Q: What surface does this 94-residue minibinder cover on its target, ribose 5-phosphate isomerase B?

Target: MKIAIGSDHAGFELKQEVVKFLKRKKVFFKDFGTFAKESCDYPKIAFPVARAVSKGKFDRGILLCGSGVGMAVAANRIKGIRAVNVKDLYTARQSREHGDANVLCLAGRRLSPKKALRILEVWLTTPFSEEERHKRRIRQLDRFTFS

Starting binder: DILARQLREYDRAVAALRKTPAGRRFLRLLERQDRAADRLGKGEFDYDIREMSEADAAAIVERVEGIEDDEEFYERFMELMDEYEDAARERRAR

Predicted structure:
């Protein structure tokens, strides 16, 4: 499994803890930035990460900002992306089992590193259920085109 | 556990690469890449080398080992590893 990861300045410190976890678990990854605590615009990070996942270059993405909300909004602009803002283990599991979520958004100012890493481990290890009703709904999302 | 399996597969691949001169040189390039990323202020990354052969390692070593400039090395090594990973993913998808 290979992960595209990125954050804005508000998610930078939590991103560093996530990177340490990915290294320890040998989950392959690429860090798309930001690389310092200086202020940056979250869409400039979210779009490259989401595009890389959408093209199949990476299996999943992780995006961190202050609340996680803006990253999810931005990432979901990219076709084939199912980005979710997750704050607990139940939502982490459901986003995988039912939604086949491929981008995880975490709140760098709301989640402790310990809680974020528990969420991440559940999210990385929970498979999609493969139930036909969920596949059908995902196909509807994937076929949607703005007109 | 998919993460535990991936870690074991990675460790076996590294152990196999350590048994060959080309593999050992390749593993030193991975370490050099980490140091270059830190020095240049660029992002970190881990490559999926679980299926890397001695021939794959030797080919990459030959193409980048002589690059002295850290920024040039970082960019070229990343390009070659991206190409390797893409080919490996295509083989697994079959």
């Amino acid at each position: 499994m290979k992960i595209a990861i990125g954050s804005d300045h508000a998610g930078f410190e939590l991103k560093q803890e996530v990177v340490k976890f990915l290294k320890r678990k040998k989950v392959f990854f690429k860090d798309f930035g930001t690389f310092a605590k200086e202020s940056c615009d979250y869409p400039k990070i979210a779009f490259p990460v989401a595009r890389a996942v959408s093209k199949g270059k990476f299996d999943r993405g992780i995006l961190l900002c202050g609340s996680g909300v803006g990253m999810a909004v931005a990432a979901n602009r990219i076709k084939g992306i199912r980005a979710v803002n997750v704050k607990d283990l139940y939502t982490a599991r459901q986003s995988r089992e039912h939604g086949d979520a491929n981008v995880l958004c975490l709140a760098g100012r709301r989640l402790s590193p310990k809680k974020a890493l528990r969420i991440l481990e559940v999210w990385l290890t929970t498979p999609f259920s493969e139930e036909e009703r969920h596949k059908r709904r995902i196909r509807q999302l994937d076929r949607f085109t703005f007109s | 556990d998919i993460l535990a399996r991936q870690l074991r597969e990675y460790d076996r691949a590294v152990a196999a690469l350590r048994k060959t001169p080309a593999g050992r040189r390749f593993l030193r390039l991975l370490e050099r890449q980490d140091r270059a990323a830190d020095r240049l202020g660029k992002g970190e990354f881990d490559y999926d080398i679980r299926e890397m052969s001695e021939a794959d390692a030797a080919a990459i070593v030959e193409r980048v080992e002589g690059i002295e400039d850290d920024e040039e090395f970082y960019e070229r090594f990343m390009e070659l590893m991206d190409e390797y990973e893409d080919a490996a993913r295509e083989r697994r998808a079959r």

A: It covers a strand, target residues F28 to D31, and the nearby lysines K2, K23, K26 and K57. A binder loop pairs with that strand through backbone hydrogen bonds, while the binder's first and fourth helices contact the surrounding surface. All structures and outcomes here are computed predictions, with no binding measurements behind them.

Q: The first trial is R50W, in the binder loop, where the arginine rests against target F28. Is binding lost?

A: Yes, predicted binding declines sharply. The variant cannot be placed reliably on the target, so its contacts are unknown. A rigid indole may not fit where the flexible arginine does. The starting design remains the current lead.

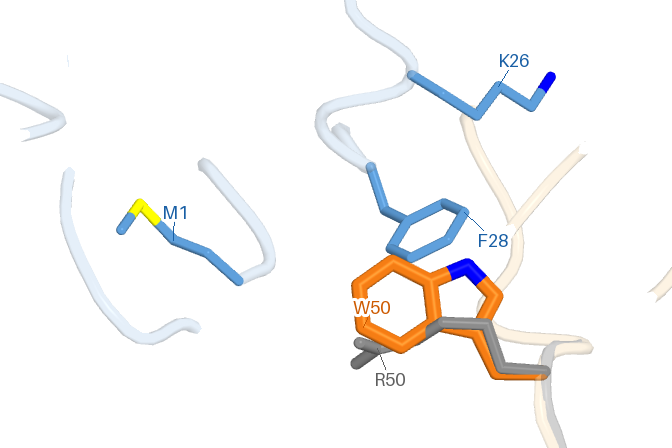
R50W laid onto the earlier pose, with the old side chain gray, the new one orange, and target M1, K26 and F28 blue. In every panel, a dashed line is a polar contact in that particular model; the text goes by what most predictions agree on, which may be fewer bonds.

Q: Binder loop residue E44 forms a salt bridge with target K23, touches F29 and shares a backbone hydrogen bond with D31. Is E44Y a poorer binder than the current lead?

A: No, it is predicted to be better, and the mutation is kept. Y44 retains the F29 and D31 contacts, while binder D34 takes over the bridge to K23. Binder Y10 loses its hydrogen bond to target K26, and binder R89 leaves target D59 to sit near K57. The ring probably suits the nonpolar surface around F29 well enough to offset those costs.

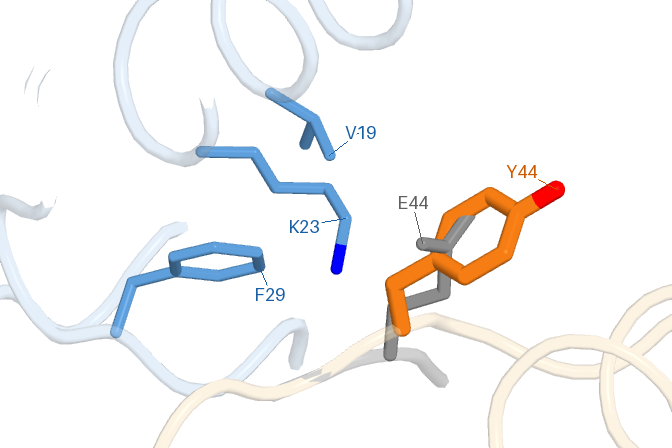
E44Y beside target V19, K23 and F29.

Q: At the binder's N-terminus, D1 just grazes target T125. Will the target be bound less tightly after D1M?

A: Yes, less tightly in the prediction. The methionine finds no stable contact, although binder L3 gains one with target V27. The contacts do not explain the decline.

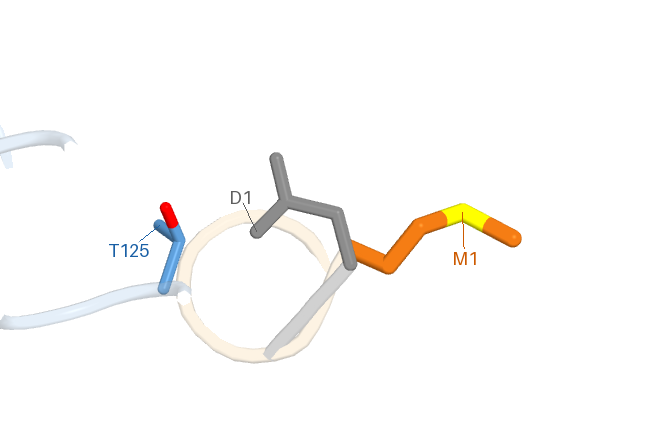
D1M near target T125.

Q: Binder loop residue D48 lies against target F28. Would D48R be preferred over the current lead?

A: No, the current lead is expected to bind far better. The variant has no dependable bound arrangement. Reversing a negative charge beside this lysine-rich surface may cause repulsion, or the longer side chain may disturb the loop.

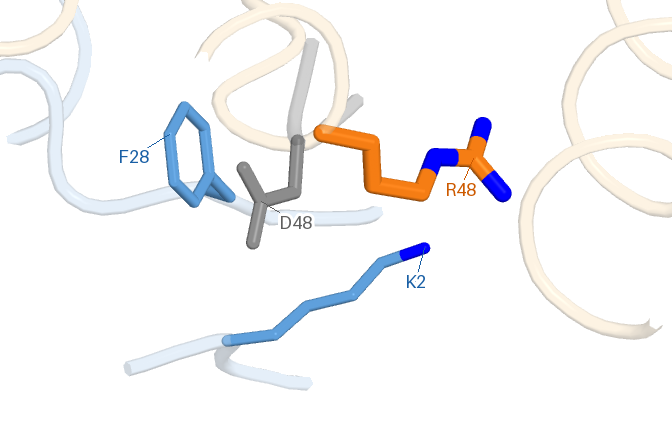
D48R laid onto the earlier pose, with target K2 and F28.

Q: R50Y tries a smaller ring in place of the binder arginine on target F28. Does binding fall?

A: Yes, predicted binding falls steeply, again without a trustworthy placement. Both aromatic replacements fare badly, suggesting that the loop depends on arginine's charge or flexibility.

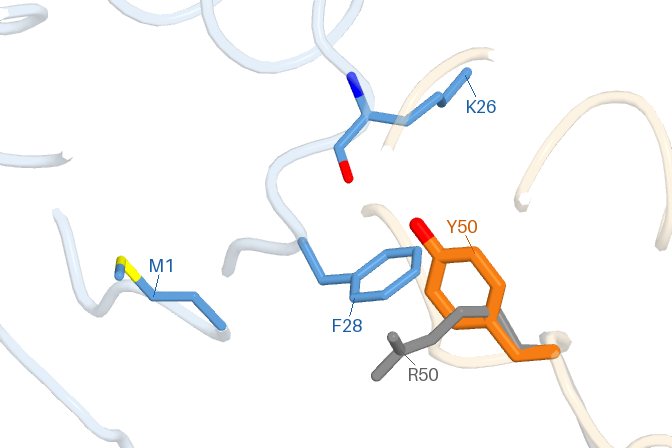
R50Y laid onto the earlier pose, with target M1, K26 and F28.

Q: R89, in the binder's fourth helix, now sits near the like charge of target K57. Is R89M a poorer binder?

A: Yes, it is modelled as far poorer, and no reliable complex emerges. Removing a repulsion might seem helpful, so the arginine's contact leaves this result unexplained.

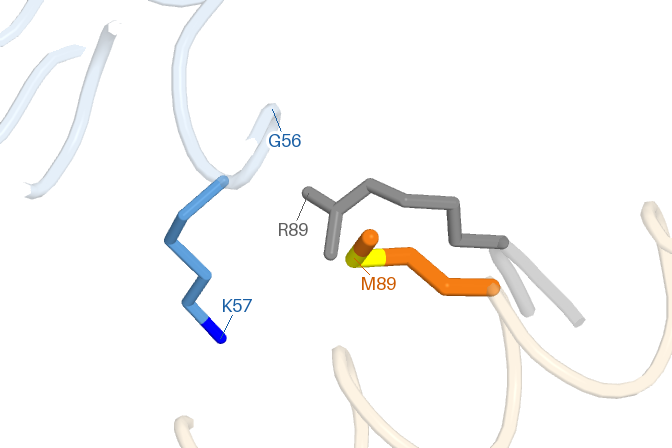
R89M with target G56 and K57.

Q: R89P also removes that binder charge near target K57. Will the target be held less tightly?

A: Yes, the computed binding is weaker. P89 makes no lasting target contact. Proline can disrupt a helix, but methionine also does badly, so arginine itself may contribute something these contacts do not reveal.

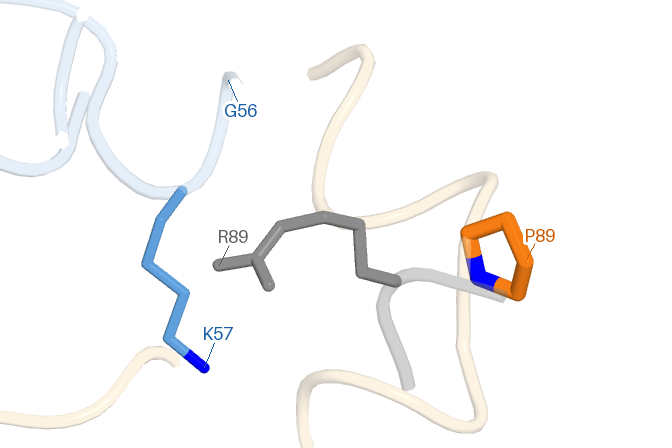
R89P with target G56 and K57.

Q: Binder loop residue G41 only brushes target F35. Would G41Y be preferred for engaging the target?

A: No, the prediction favors the current lead. Tyrosine makes equally slight contact with F35, and binder R89 is no longer close to target K57. The loop may be giving up glycine's backbone freedom for no extra packing.

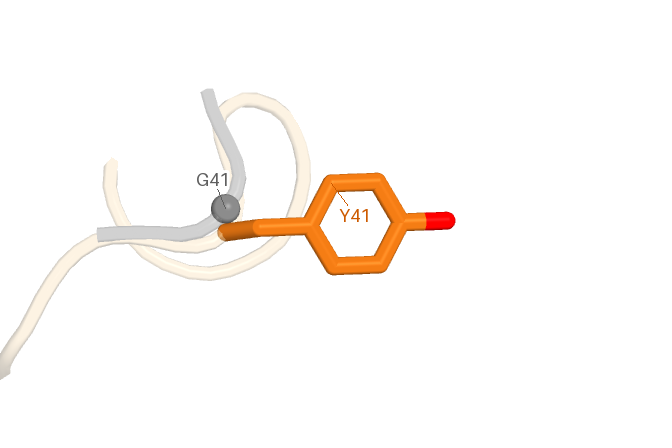
G41Y, with no target residue close enough to be drawn.

Q: F45, in the binder loop, leans on target K30. Is binding lost with F45A?

A: No, predicted binding improves, and F45A joins E44Y in the current lead. Alanine still touches K30, so the ring appears dispensable. A small side chain may let the loop settle against the strand more easily, though no new contact accounts for the gain.

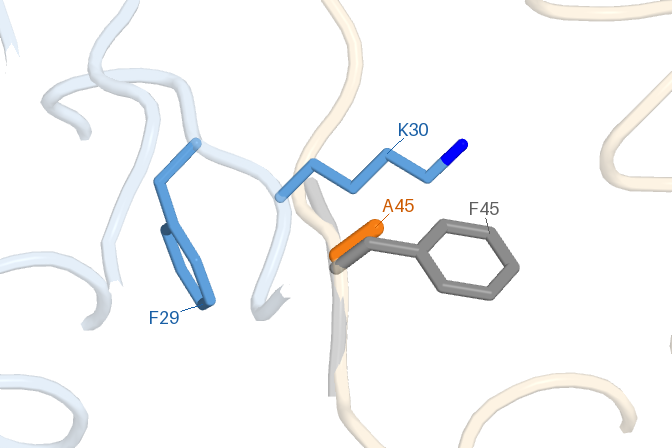
F45A beside target F29 and K30.

Q: Next along the binder loop, D46 now forms a salt bridge with target K23, contacts F28 and F29, and hydrogen-bonds to F29 through the backbone. Is D46L a poorer binder?

A: No, it is computed to bind better and becomes the current lead. L46 gives up the salt bridge, keeps the other contacts and adds packing against target K26. Leucine probably suits the nonpolar surface formed by the two phenylalanines and the lysine's hydrocarbon stem.

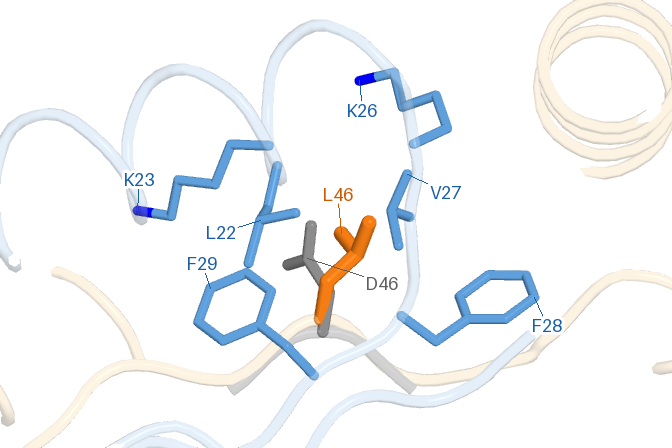
D46L among target L22, K23, K26, V27, F28 and F29.

Q: That binder leucine nestles against target K26, F28 and F29. Will binding be less tight after L46F?

A: Yes, it is expected to loosen, so leucine stays. F46 keeps the same partners and backbone bond, but binder Y44 loses a contact it has with target V19. The larger ring may nudge the loop out of its best fit.

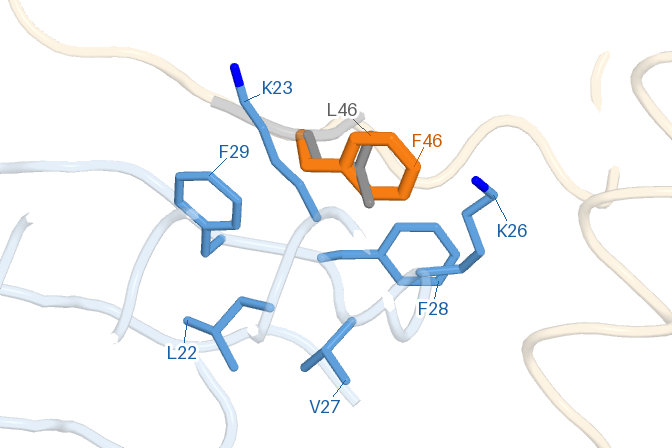
L46F among target L22, K23, K26, V27, F28 and F29.

Q: Binder loop residue Y47 has only glancing contact with target F28. Would Y47F be preferred?

A: No, neither is predicted to bind better, and tyrosine stays. F47 skims F28 in the same way, while binder D82 switches its salt bridge from target K30 to K57. The hydroxyl seems to matter little.

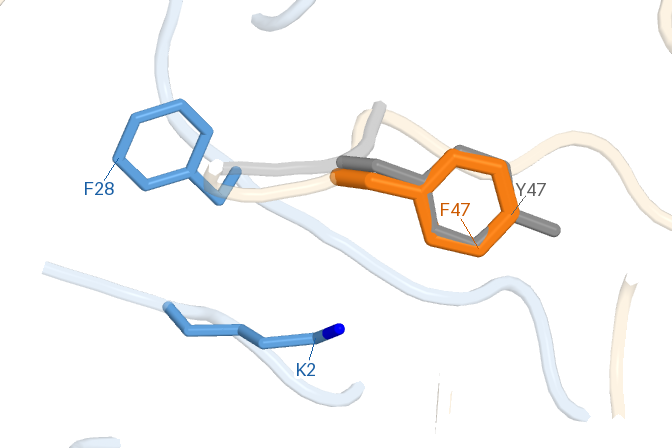
Y47F near target K2 and F28.

Q: L7, in the binder's first helix, rests on target K26. Does L7E cost any binding?

A: No, modelled binding is about the same, and the current lead is unchanged. E7 lies against K26 without forming a salt bridge. Its methylene groups may stand in for leucine's contact.

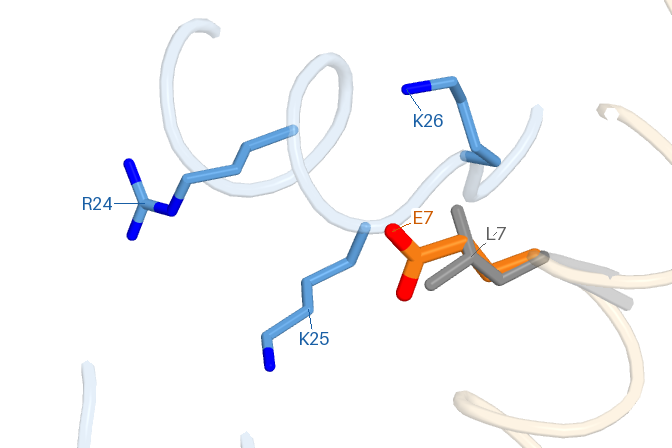
L7E beside target R24, K25 and K26.

Q: In the same helix, binder Q6 hydrogen-bonds to the backbone of target M1 and K26 and touches F28. Is Q6L a poorer binder?

A: No, it is roughly equivalent in the prediction, and is not adopted. L6 only grazes target M1, K26, V27 and F28. Binder L46 gains contact with target V27, while binder L3 loses contact with target L124. The hydrogen bonds may add little net benefit, since glutamine can also make such bonds with water.

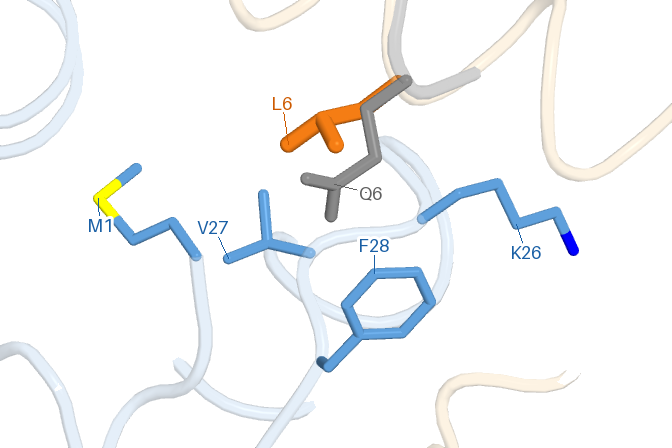
Q6L with target M1, K26, V27 and F28.

Q: D34, in the binder's second helix, holds the salt bridge to target K23. Will the target be bound less tightly after D34E?

A: Yes, predicted binding weakens. E34 has no consistent target contact, and binder Y44 loses its packing against target V19. The charge is unchanged, so the extra methylene probably puts the carboxylate out of position.

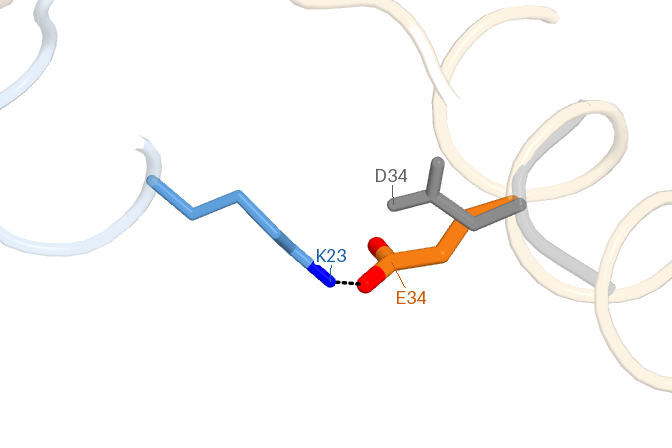
D34E near target K23.

Q: L7W puts a large ring where the binder leucine meets target K26. Would it be preferred over the current lead?

A: No, the current lead is computed to bind better. W7 still contacts K26 and gains no other partner. Since leucine and glutamate both serve, tryptophan's bulk may be the problem, though the contacts do not show why.

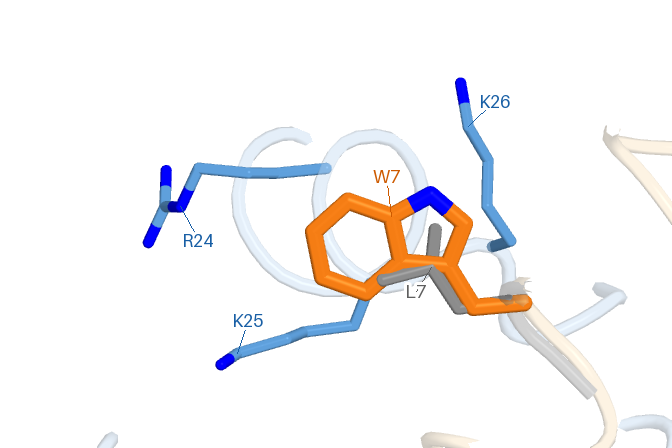
L7W beside target R24, K25 and K26.

Q: Which design is best overall?

A: The one carrying E44Y, F45A and D46L. It is predicted to bind far better than the start, and its interface is modelled with confidence.

Its sequence is: DILARQLREYDRAVAALRKTPAGRRFLRLLERQDRAADRLGKGYALYDIREMSEADAAAIVERVEGIEDDEEFYERFMELMDEYEDAARERRAR

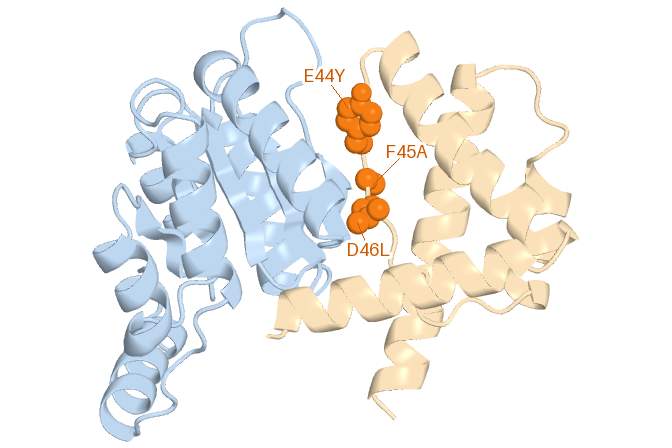
The whole final complex, with the target pale blue, the binder pale orange and the side chains that differ from the start as orange spheres.

Q: What does this target want from a binder?

A: The predictions favor a loop that pairs with the target strand, with backbone bonds from binder positions 44 and 46 to target D31 and F29. Among the side chains tried, they prefer aromatic tyrosine at 44, small alanine at 45 and medium-sized, nonpolar leucine at 46, with binder D48 and R50 kept against target F28.

Around that loop, binder acids meet target lysines: D34 with K23, D82 with K30, E85 with K2 and D86 with K57. Only D34 is varied among these, and the shorter acid is favored. In the binder's first helix, L3 covers target L124 and T125, and Y10 covers K26 and F28, while position 6 tolerates leucine and position 7 glutamate.

The predictions most strongly disfavor aromatic rings at binder position 50, arginine at 48 and methionine at 89. They also argue against proline at 89, methionine at 1, and bulky rings at 7, 41 and 46.